A helical minibinder against ribosomal RNA methyltransferase H

The starting design is a 63-residue, three-helix minibinder that rests its second and third helices against ribosomal RNA large subunit methyltransferase H from Bacillota. Nothing here was made or tested: structures and outcomes alike are computed.

Target sequence: MYNINIICIGKLKERYLTEACGEYLKRLNAYCSIKIIELDEYRITKSHEADIKTAVKIEGERIIKKIPPASFTIGMFIDGKQLSSSAFADKISKTALNKSSTINFIIGGSYGLSDNVRKVCDEIISLSPMTFPHQLFRIILLEQLYRAFTILNGGSYHK

Starting binder: MTKEQKEVVDELEEKLEKLKELRKGNFSDEEFNKIFKEIAKKFFKAFGILPSELLIFIILFFS

The predicted pose of the binder on its target:
């Protein structure tokens, strides 16, 4: 049994995003218990470097408070270890067998993630060499999770 | 498919290629939303496909 938490900053700001998210959650519930933990953005009025650093630090503190005990935490970073879909599926199954069946995925906000979040992650991975804006990336992560679970259950979705 | 349907598919293809060129972090959620909403209206009119359904299809192209 898999318990998946998506810990993320900000809300989905468009109905088509929330509806697509809901569709993936419905599909994923066939394979796992999944929930989205949305945390507030720290709003800044100007994009000065010091203000951005403050924002990501505060958002990171909010994220860390929501990490459940006795869980395995994966940070979604562009510089993380890049995994194919099959390697990602294998990671999920082996983590549940050997580490914890509660697996957290961390998605930062508009300005990314602070180093304090990186330090608490058990792993740092990347599912693409490309960057995506953070709301769209949440949907992409859900698609990648769905693909991983179909692989684990012998489905042909990935092909 | 109708001429209108083909034109909308061609436009989507063009816009997706433009987004792929910007994949290195050059587009924001706002920029994506502007492009997406425009094409999603045309897809609903031509095919009856909901914007959320179109997004799921597009995500497969990015994967």
């Amino acid at each position: 049994m898999y318990n998946i938490n998506i810990i993320c900053i900000g809300k989905l700001k468009e109905r088509y995003l929330t509806e697509a998210c809901g569709e993936y959650l419905k599909r994923l519930n066939a394979y796992c218990s999944i929930k989205i933990i949305e945390l507030d953005e720290y709003r800044i009025t100007k994009s000065h470097e010091a203000d951005i650093k403050t924002a990501v630090k505060i958002e990171g503190e909010r994220i860390i408070k929501k990490i459940p005990p006795a869980s395995f935490t994966i940070g979604m970073f562009i510089d993380g270890k890049q995994l194919s879909s099959s390697a990602f599926a294998d990671k999920i199954s082996k983590t549940a067998l050997n580490k914890s069946s509660t697996i957290n995925f961390i998605i930062g906000g508009s300005y990314g993630l602070s180093d304090n979040v990186r330090k608490v992650c058990d792993e740092i991975i990347s599912l693409s060499p490309m960057t995506f804006p953070h709301q769209l990336f949440r949907i992409i992560l859900l698609e990648q999770l769905y693909r991983a679970f179909t692989i684990l259950n012998g489905g042909s979705y990935h092909k | 498919m109708t001429k209108e349907q083909k034109e909308v598919v061609d436009e989507l293809e063009e816009k997706l290629e433009k987004l792929k060129e910007l994949r290195k972090g050059n587009f924001s959620d706002e920029e994506f939303n502007k492009i997406f909403k425009e094409i999603a209206k045309k897809f609903f009119k031509a095919f009856g496909i909901l914007p959320s359904e179109l997004l799921i299809f597009i995500i497969l192209f990015f994967s």

The binder's Phe32, Phe36 and Leu55 gather around target Tyr16, while Ile59 lies against target Leu136, Ile139, Ile140 and Glu143. Binder Asp29 hydrogen-bonds to the target backbone from His134 to Leu136. Every mutation below is in the binder, and each variant is built on and compared with the best design so far, the reference.

Scoring lysine in place of Asn33, tyrosine in place of Lys37 and glutamine in place of Ile56 suggests far poorer binding. In the reference, Asn33 hydrogen-bonds to target Glu14 and Tyr16, Lys37 forms a salt bridge with that glutamate, and Ile56 covers target Ala20, Glu23 and Tyr24. The variant cannot be placed reliably, so the cause stays open.

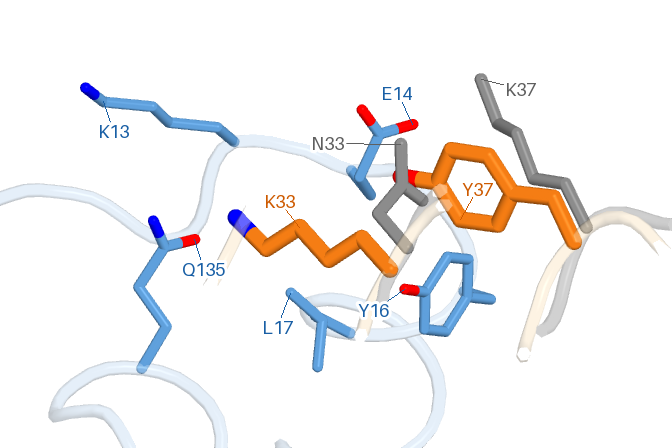
Lys33 and Tyr37 overlaid on the reference pose near target Glu14 and Tyr16, with old side chains gray, new ones orange and target residues blue. These views use one predicted model apiece and draw its polar contacts as dashes; only those that persist from model to model count as bonds in the text.

Introducing lysine in place of Arg23, arginine in place of Phe32 and tyrosine in place of Phe36 is predicted to lower binding sharply. No dependable pose emerges. Arg23, on helix 1, had touched target Met130, but a likelier problem is putting a charge where Phe32 meets target Tyr16 and Leu136.

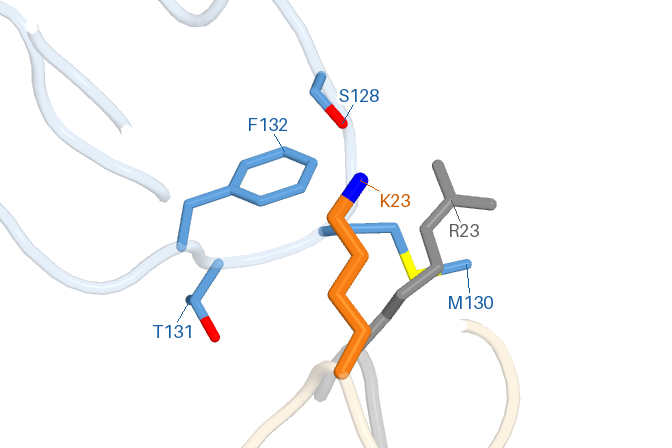
Lys23 overlaid on the reference pose near target Met130.

With glutamine in place of Phe27, aspartate in place of Lys37 and tyrosine in place of Ile59, predicted affinity falls steeply. The pose is uncertain. Loop residue 27 loses the ring that covered target Pro133 and Leu136, Asp37 may repel target Glu14, and Tyr59 may crowd the target helix.

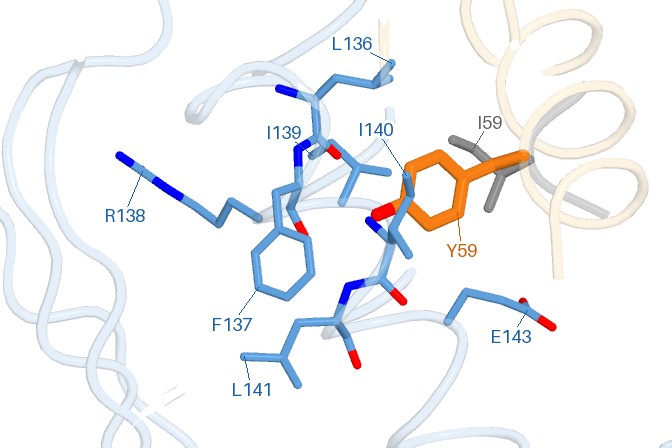
Tyr59 overlaid on the reference pose near target Leu136, Ile139, Ile140 and Glu143.

Modelling leucine in place of Asp29, histidine in place of Asn33 and tyrosine in place of Lys37 suggests poorer binding. Leu29 still touches target Pro133 and Gln135 but cannot accept hydrogen bonds from the backbone, plausibly a real cost. His33 keeps the bond to target Tyr16, though not to Glu14, and the salt bridge goes.

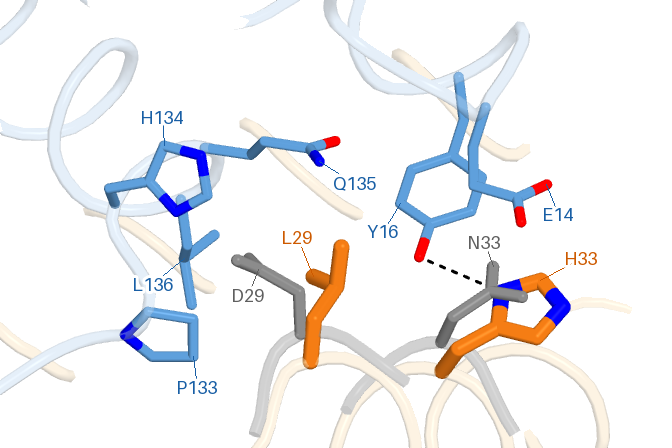
Leu29 and His33 near target Glu14, Tyr16 and Pro133 to Leu136.

Introducing aspartate in place of both Ser28 and Asn33, with valine in place of Ile56, is expected to lower binding. Asp28, like the serine, only grazes target Pro133. Asp33 brings a negative charge close to target Glu14, and the shorter Val56 keeps target Tyr24 but loses Ala20 and Glu23. Either could contribute.

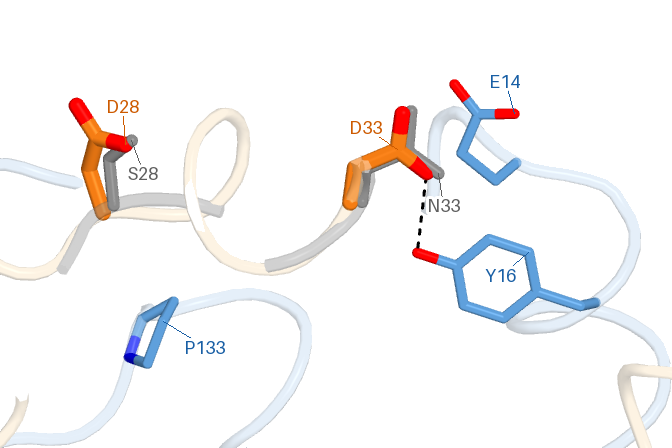
Asp28 and Asp33 near target Pro133, Glu14 and Tyr16.

For the variant with leucine in place of Phe32, phenylalanine in place of Leu55 and glutamate in place of Ser63, computed affinity drops a long way. No convincing complex forms. Leu55 had fitted among target Tyr16, Leu17, Ala20 and Ile139, where a ring may be too large, and terminal Ser63 had hydrogen-bonded to target Gln144.

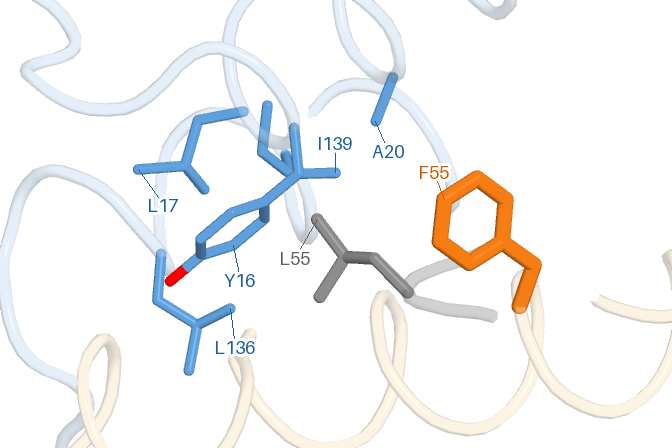
Phe55 overlaid on the reference pose among target Tyr16, Leu17, Ala20 and Ile139.

Scoring alanine in place of Phe36, isoleucine in place of Leu55 and phenylalanine in place of Leu60 suggests much poorer binding. The binder's position becomes doubtful. Alanine removes a ring from beside target Tyr16, while the other mutations reshape helix 3, including where Leu60 met target Tyr157.

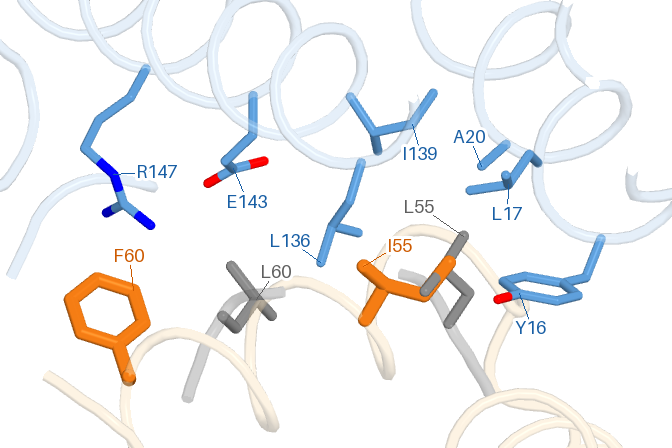
Ile55 and Phe60 near target Tyr16, Ile139, Glu143 and Arg147.

Introducing isoleucine in place of Gly25, isoleucine in place of Phe36 and asparagine in place of Lys37 is predicted to weaken binding greatly. Loop position 25 stays clear of the target, Ile36 still meets target Tyr16, and Asn37 loses the salt bridge. Binder Asp29 also loses its bonds to the backbone of target His134 and Leu136, perhaps because replacing the flexible glycine distorts the preceding loop.

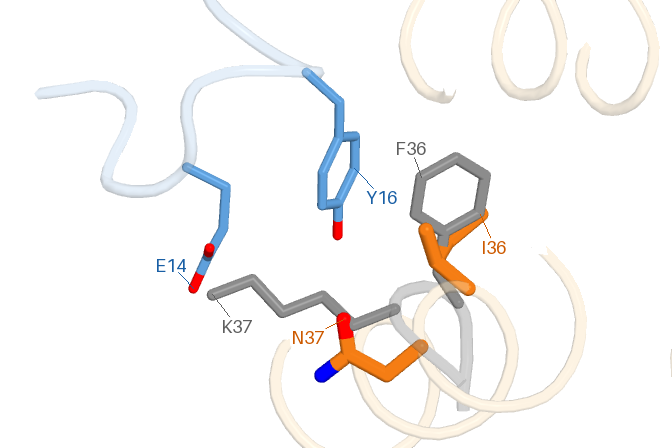
Ile36 and Asn37 near target Glu14 and Tyr16.

With alanine in place of Ile59, arginine in place of Leu60 and tryptophan in place of Phe62, predicted affinity rises. Ala59 keeps only target Glu143. Arg60, however, lies along that glutamate, hydrogen-bonds to the backbone of target Tyr157, and bonds through its own backbone to target Arg147. Trp62 extends beyond target Phe132 to Met130 and Leu136. These gains at the end of helix 3 apparently outweigh the lost packing, and all three mutations enter the reference.

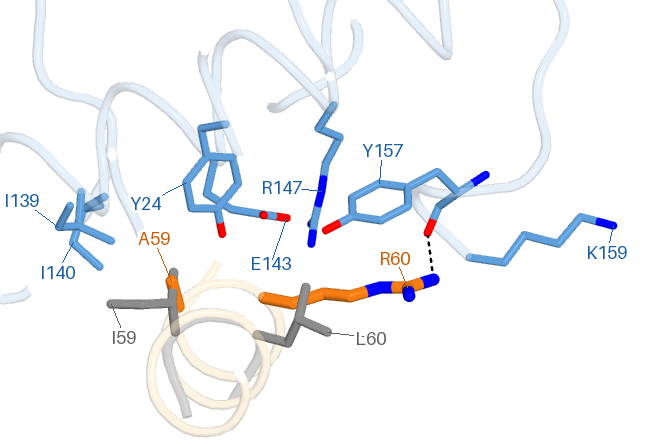
Ala59 and Arg60 near target Glu143, Arg147 and Tyr157.

Modelling tyrosine in place of Phe27, leucine in place of Ser52 and tyrosine in place of Trp62 suggests far poorer binding. There is no trustworthy pose. Ser52 had sat against target Tyr16, Glu19 and Ala20, perhaps too closely for leucine, and both tyrosines bring hydroxyls to nonpolar surfaces.

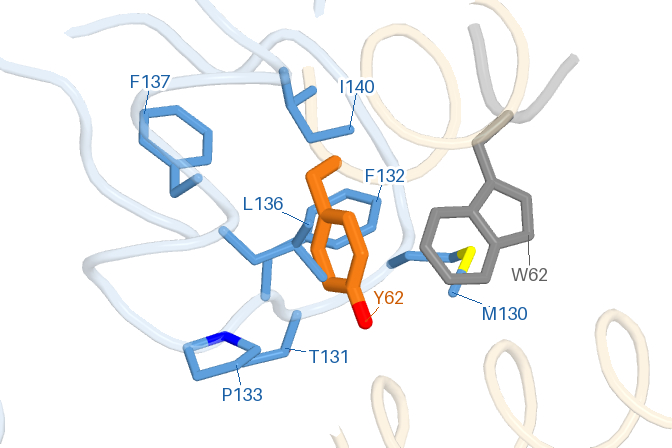
Tyr62 overlaid on the reference pose near target Met130, Phe132 and Leu136.

Introducing histidine in place of Leu55, valine in place of Ile56 and lysine in place of Arg60 is expected to lower binding severely. Helix 3 has no reliable placement. Histidine may be too polar for the site beside target Leu17 and Ile139, and lysine may not reproduce the arginine's hydrogen bonding.

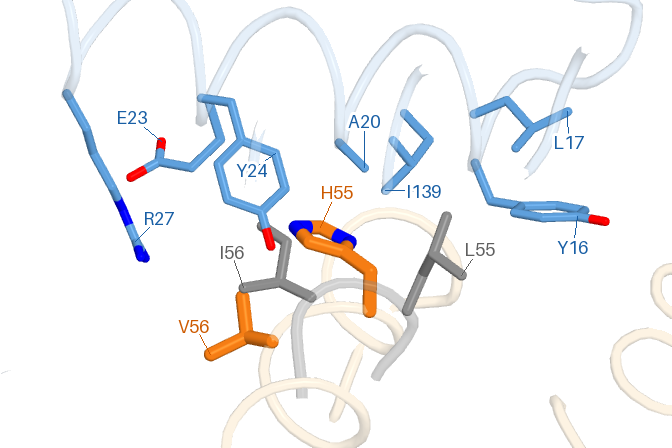
His55 and Val56 overlaid on the reference pose near target Tyr16, Ala20, Tyr24 and Ile139.

For the variant with glutamine in place of Lys24, serine in place of Asp29 and leucine in place of Phe32, computed affinity falls heavily. The complex is poorly defined. Lys24 had no lasting target contact, so suspicion rests on helix 2, which loses both a hydrogen-bonding carboxylate and an aromatic ring.

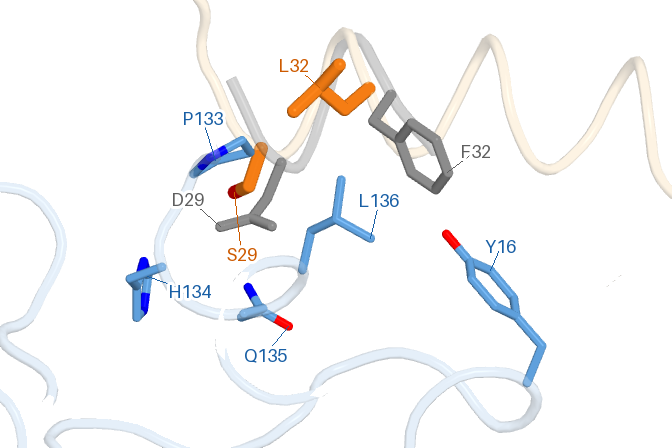
Ser29 and Leu32 overlaid on the reference pose near target Tyr16 and Pro133 to Leu136.

Scoring glycine in place of Arg23, histidine in place of Asn33 and leucine in place of Trp62 suggests better binding. Arg23 had engaged target Pro129 and Met130; Gly23 instead makes a backbone-to-backbone hydrogen bond with target Thr131, perhaps by approaching more closely. His33 still bonds to target Tyr16, and Leu62 keeps target Met130 and Phe132. Binder Phe27 gains target Phe132, and binder Pro51 gains target Tyr16. Lys37 loses its salt bridge, which therefore looks dispensable. This becomes the reference, with no mutation individually credited.

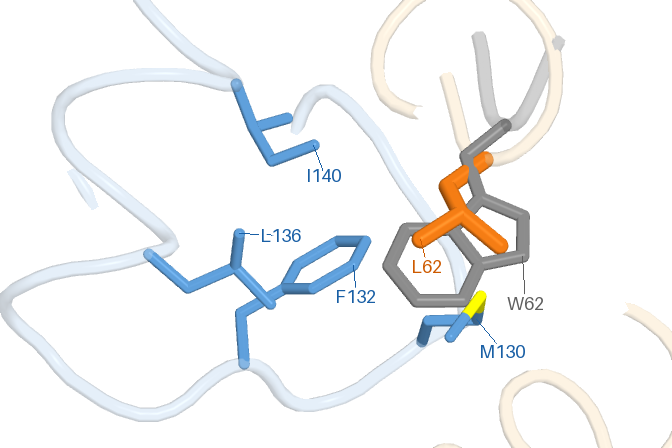
Leu62 near target Met130 and Phe132.

Introducing asparagine in place of Lys24, leucine in place of Phe27 and phenylalanine in place of Ser63 is predicted to lower binding. Asn24 only brushes target Met130. Leu27 retains target Pro133 but loses Phe132 and Leu136, and binder Leu55 slips off target Leu17 and Ala20. Phe63 reaches target Met130 and Phe132, seemingly without compensating.

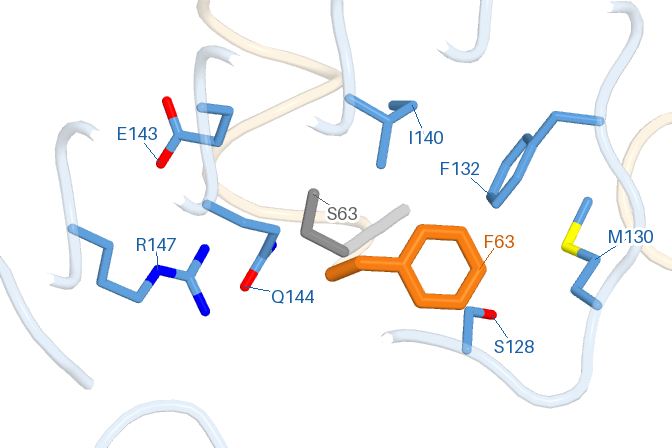
Phe63 near target Met130, Phe132, Gln144 and Arg147.

With alanine in place of both Ile49 and Ser52, and phenylalanine in place of Ser63, predicted affinity falls. Loop position 49 remains off the interface, and Ala52 keeps the serine's neighbours. Phe63 now trades target Gln144 for Ile140, hinting that the ring has no settled site, and binder Phe27 loses target Phe132.

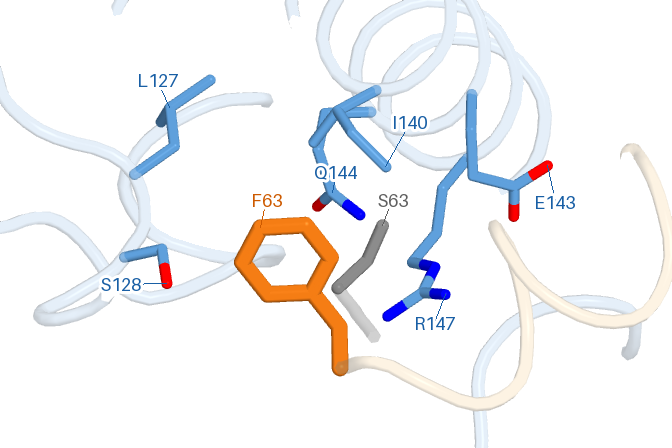
Phe63 near target Ile140, Gln144 and Arg147.

Modelling glutamate in place of Val9, valine in place of Leu22 and alanine in place of Ser52 suggests poorer binding. Neither helix 1 position holds a target contact, though both could affect the fold. Binder Ala52 and Pro51 lose target Tyr16, and Phe27 again loses target Phe132.

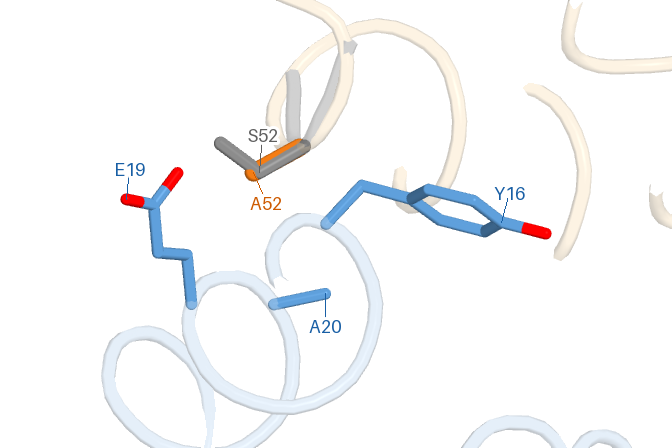
Ala52 near target Tyr16, Glu19 and Ala20.

Introducing glutamate in place of Lys20, alanine in place of Gly23 and valine in place of Leu55 is expected to leave binding about unchanged. Position 20 stays marginal. Ala23 preserves the bond to target Thr131 and adds contact with Met130, possibly offsetting Val55, which retains only target Tyr16. The reference stands.

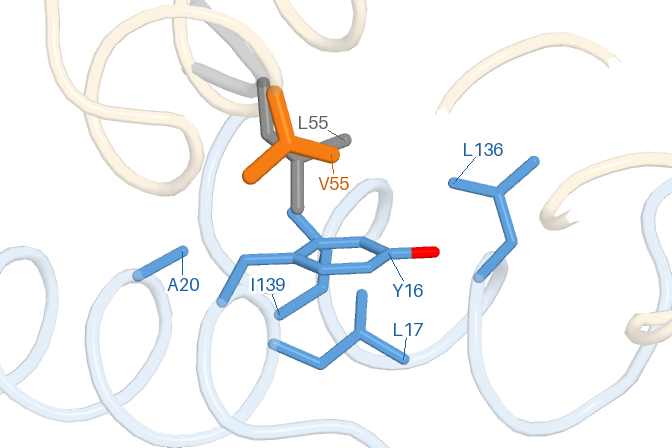
Val55 near target Tyr16, Leu17, Ala20 and Ile139.

The best design thus carries Gly23, His33, Ala59, Arg60 and Leu62. It has a confidently modelled interface and is predicted to bind far better than the start.

Final binder: MTKEQKEVVDELEEKLEKLKELGKGNFSDEEFHKIFKEIAKKFFKAFGILPSELLIFIARFLS

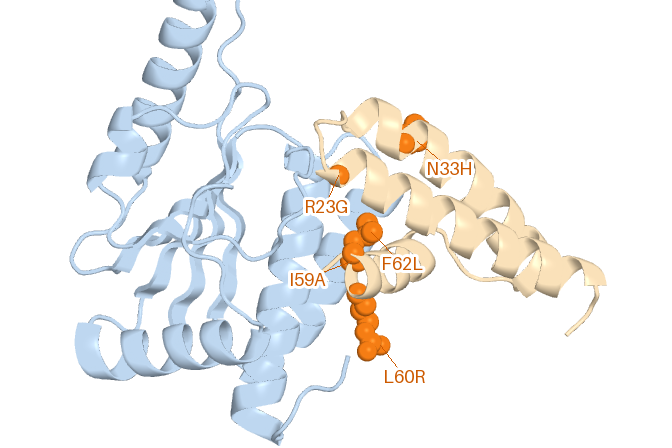
The final complex, with the target pale blue, the binder pale orange and mutated side chains as orange spheres.

Because the mutations came in groups, preferences at single positions remain inferences. The predictions favor nonpolar cover for target Tyr16, Leu136 and their neighbours, from binder Phe27, Phe32, Phe36, Ile56 and an aliphatic residue at 55, with serine at 52 alongside. They favor Asp29 against the target backbone at His134 to Leu136, histidine or asparagine at 33, and a small residue at 23 beside target Thr131. At the binder's C-terminal end, they favor alanine at 59 together with arginine at 60 near target Glu143, and leucine or tryptophan at 62 against target Met130 and Phe132. They argue against acidic side chains near target Glu14, polar or charged replacements in the hydrophobic patch, and added bulk at binder positions 52, 55, 59 and 63.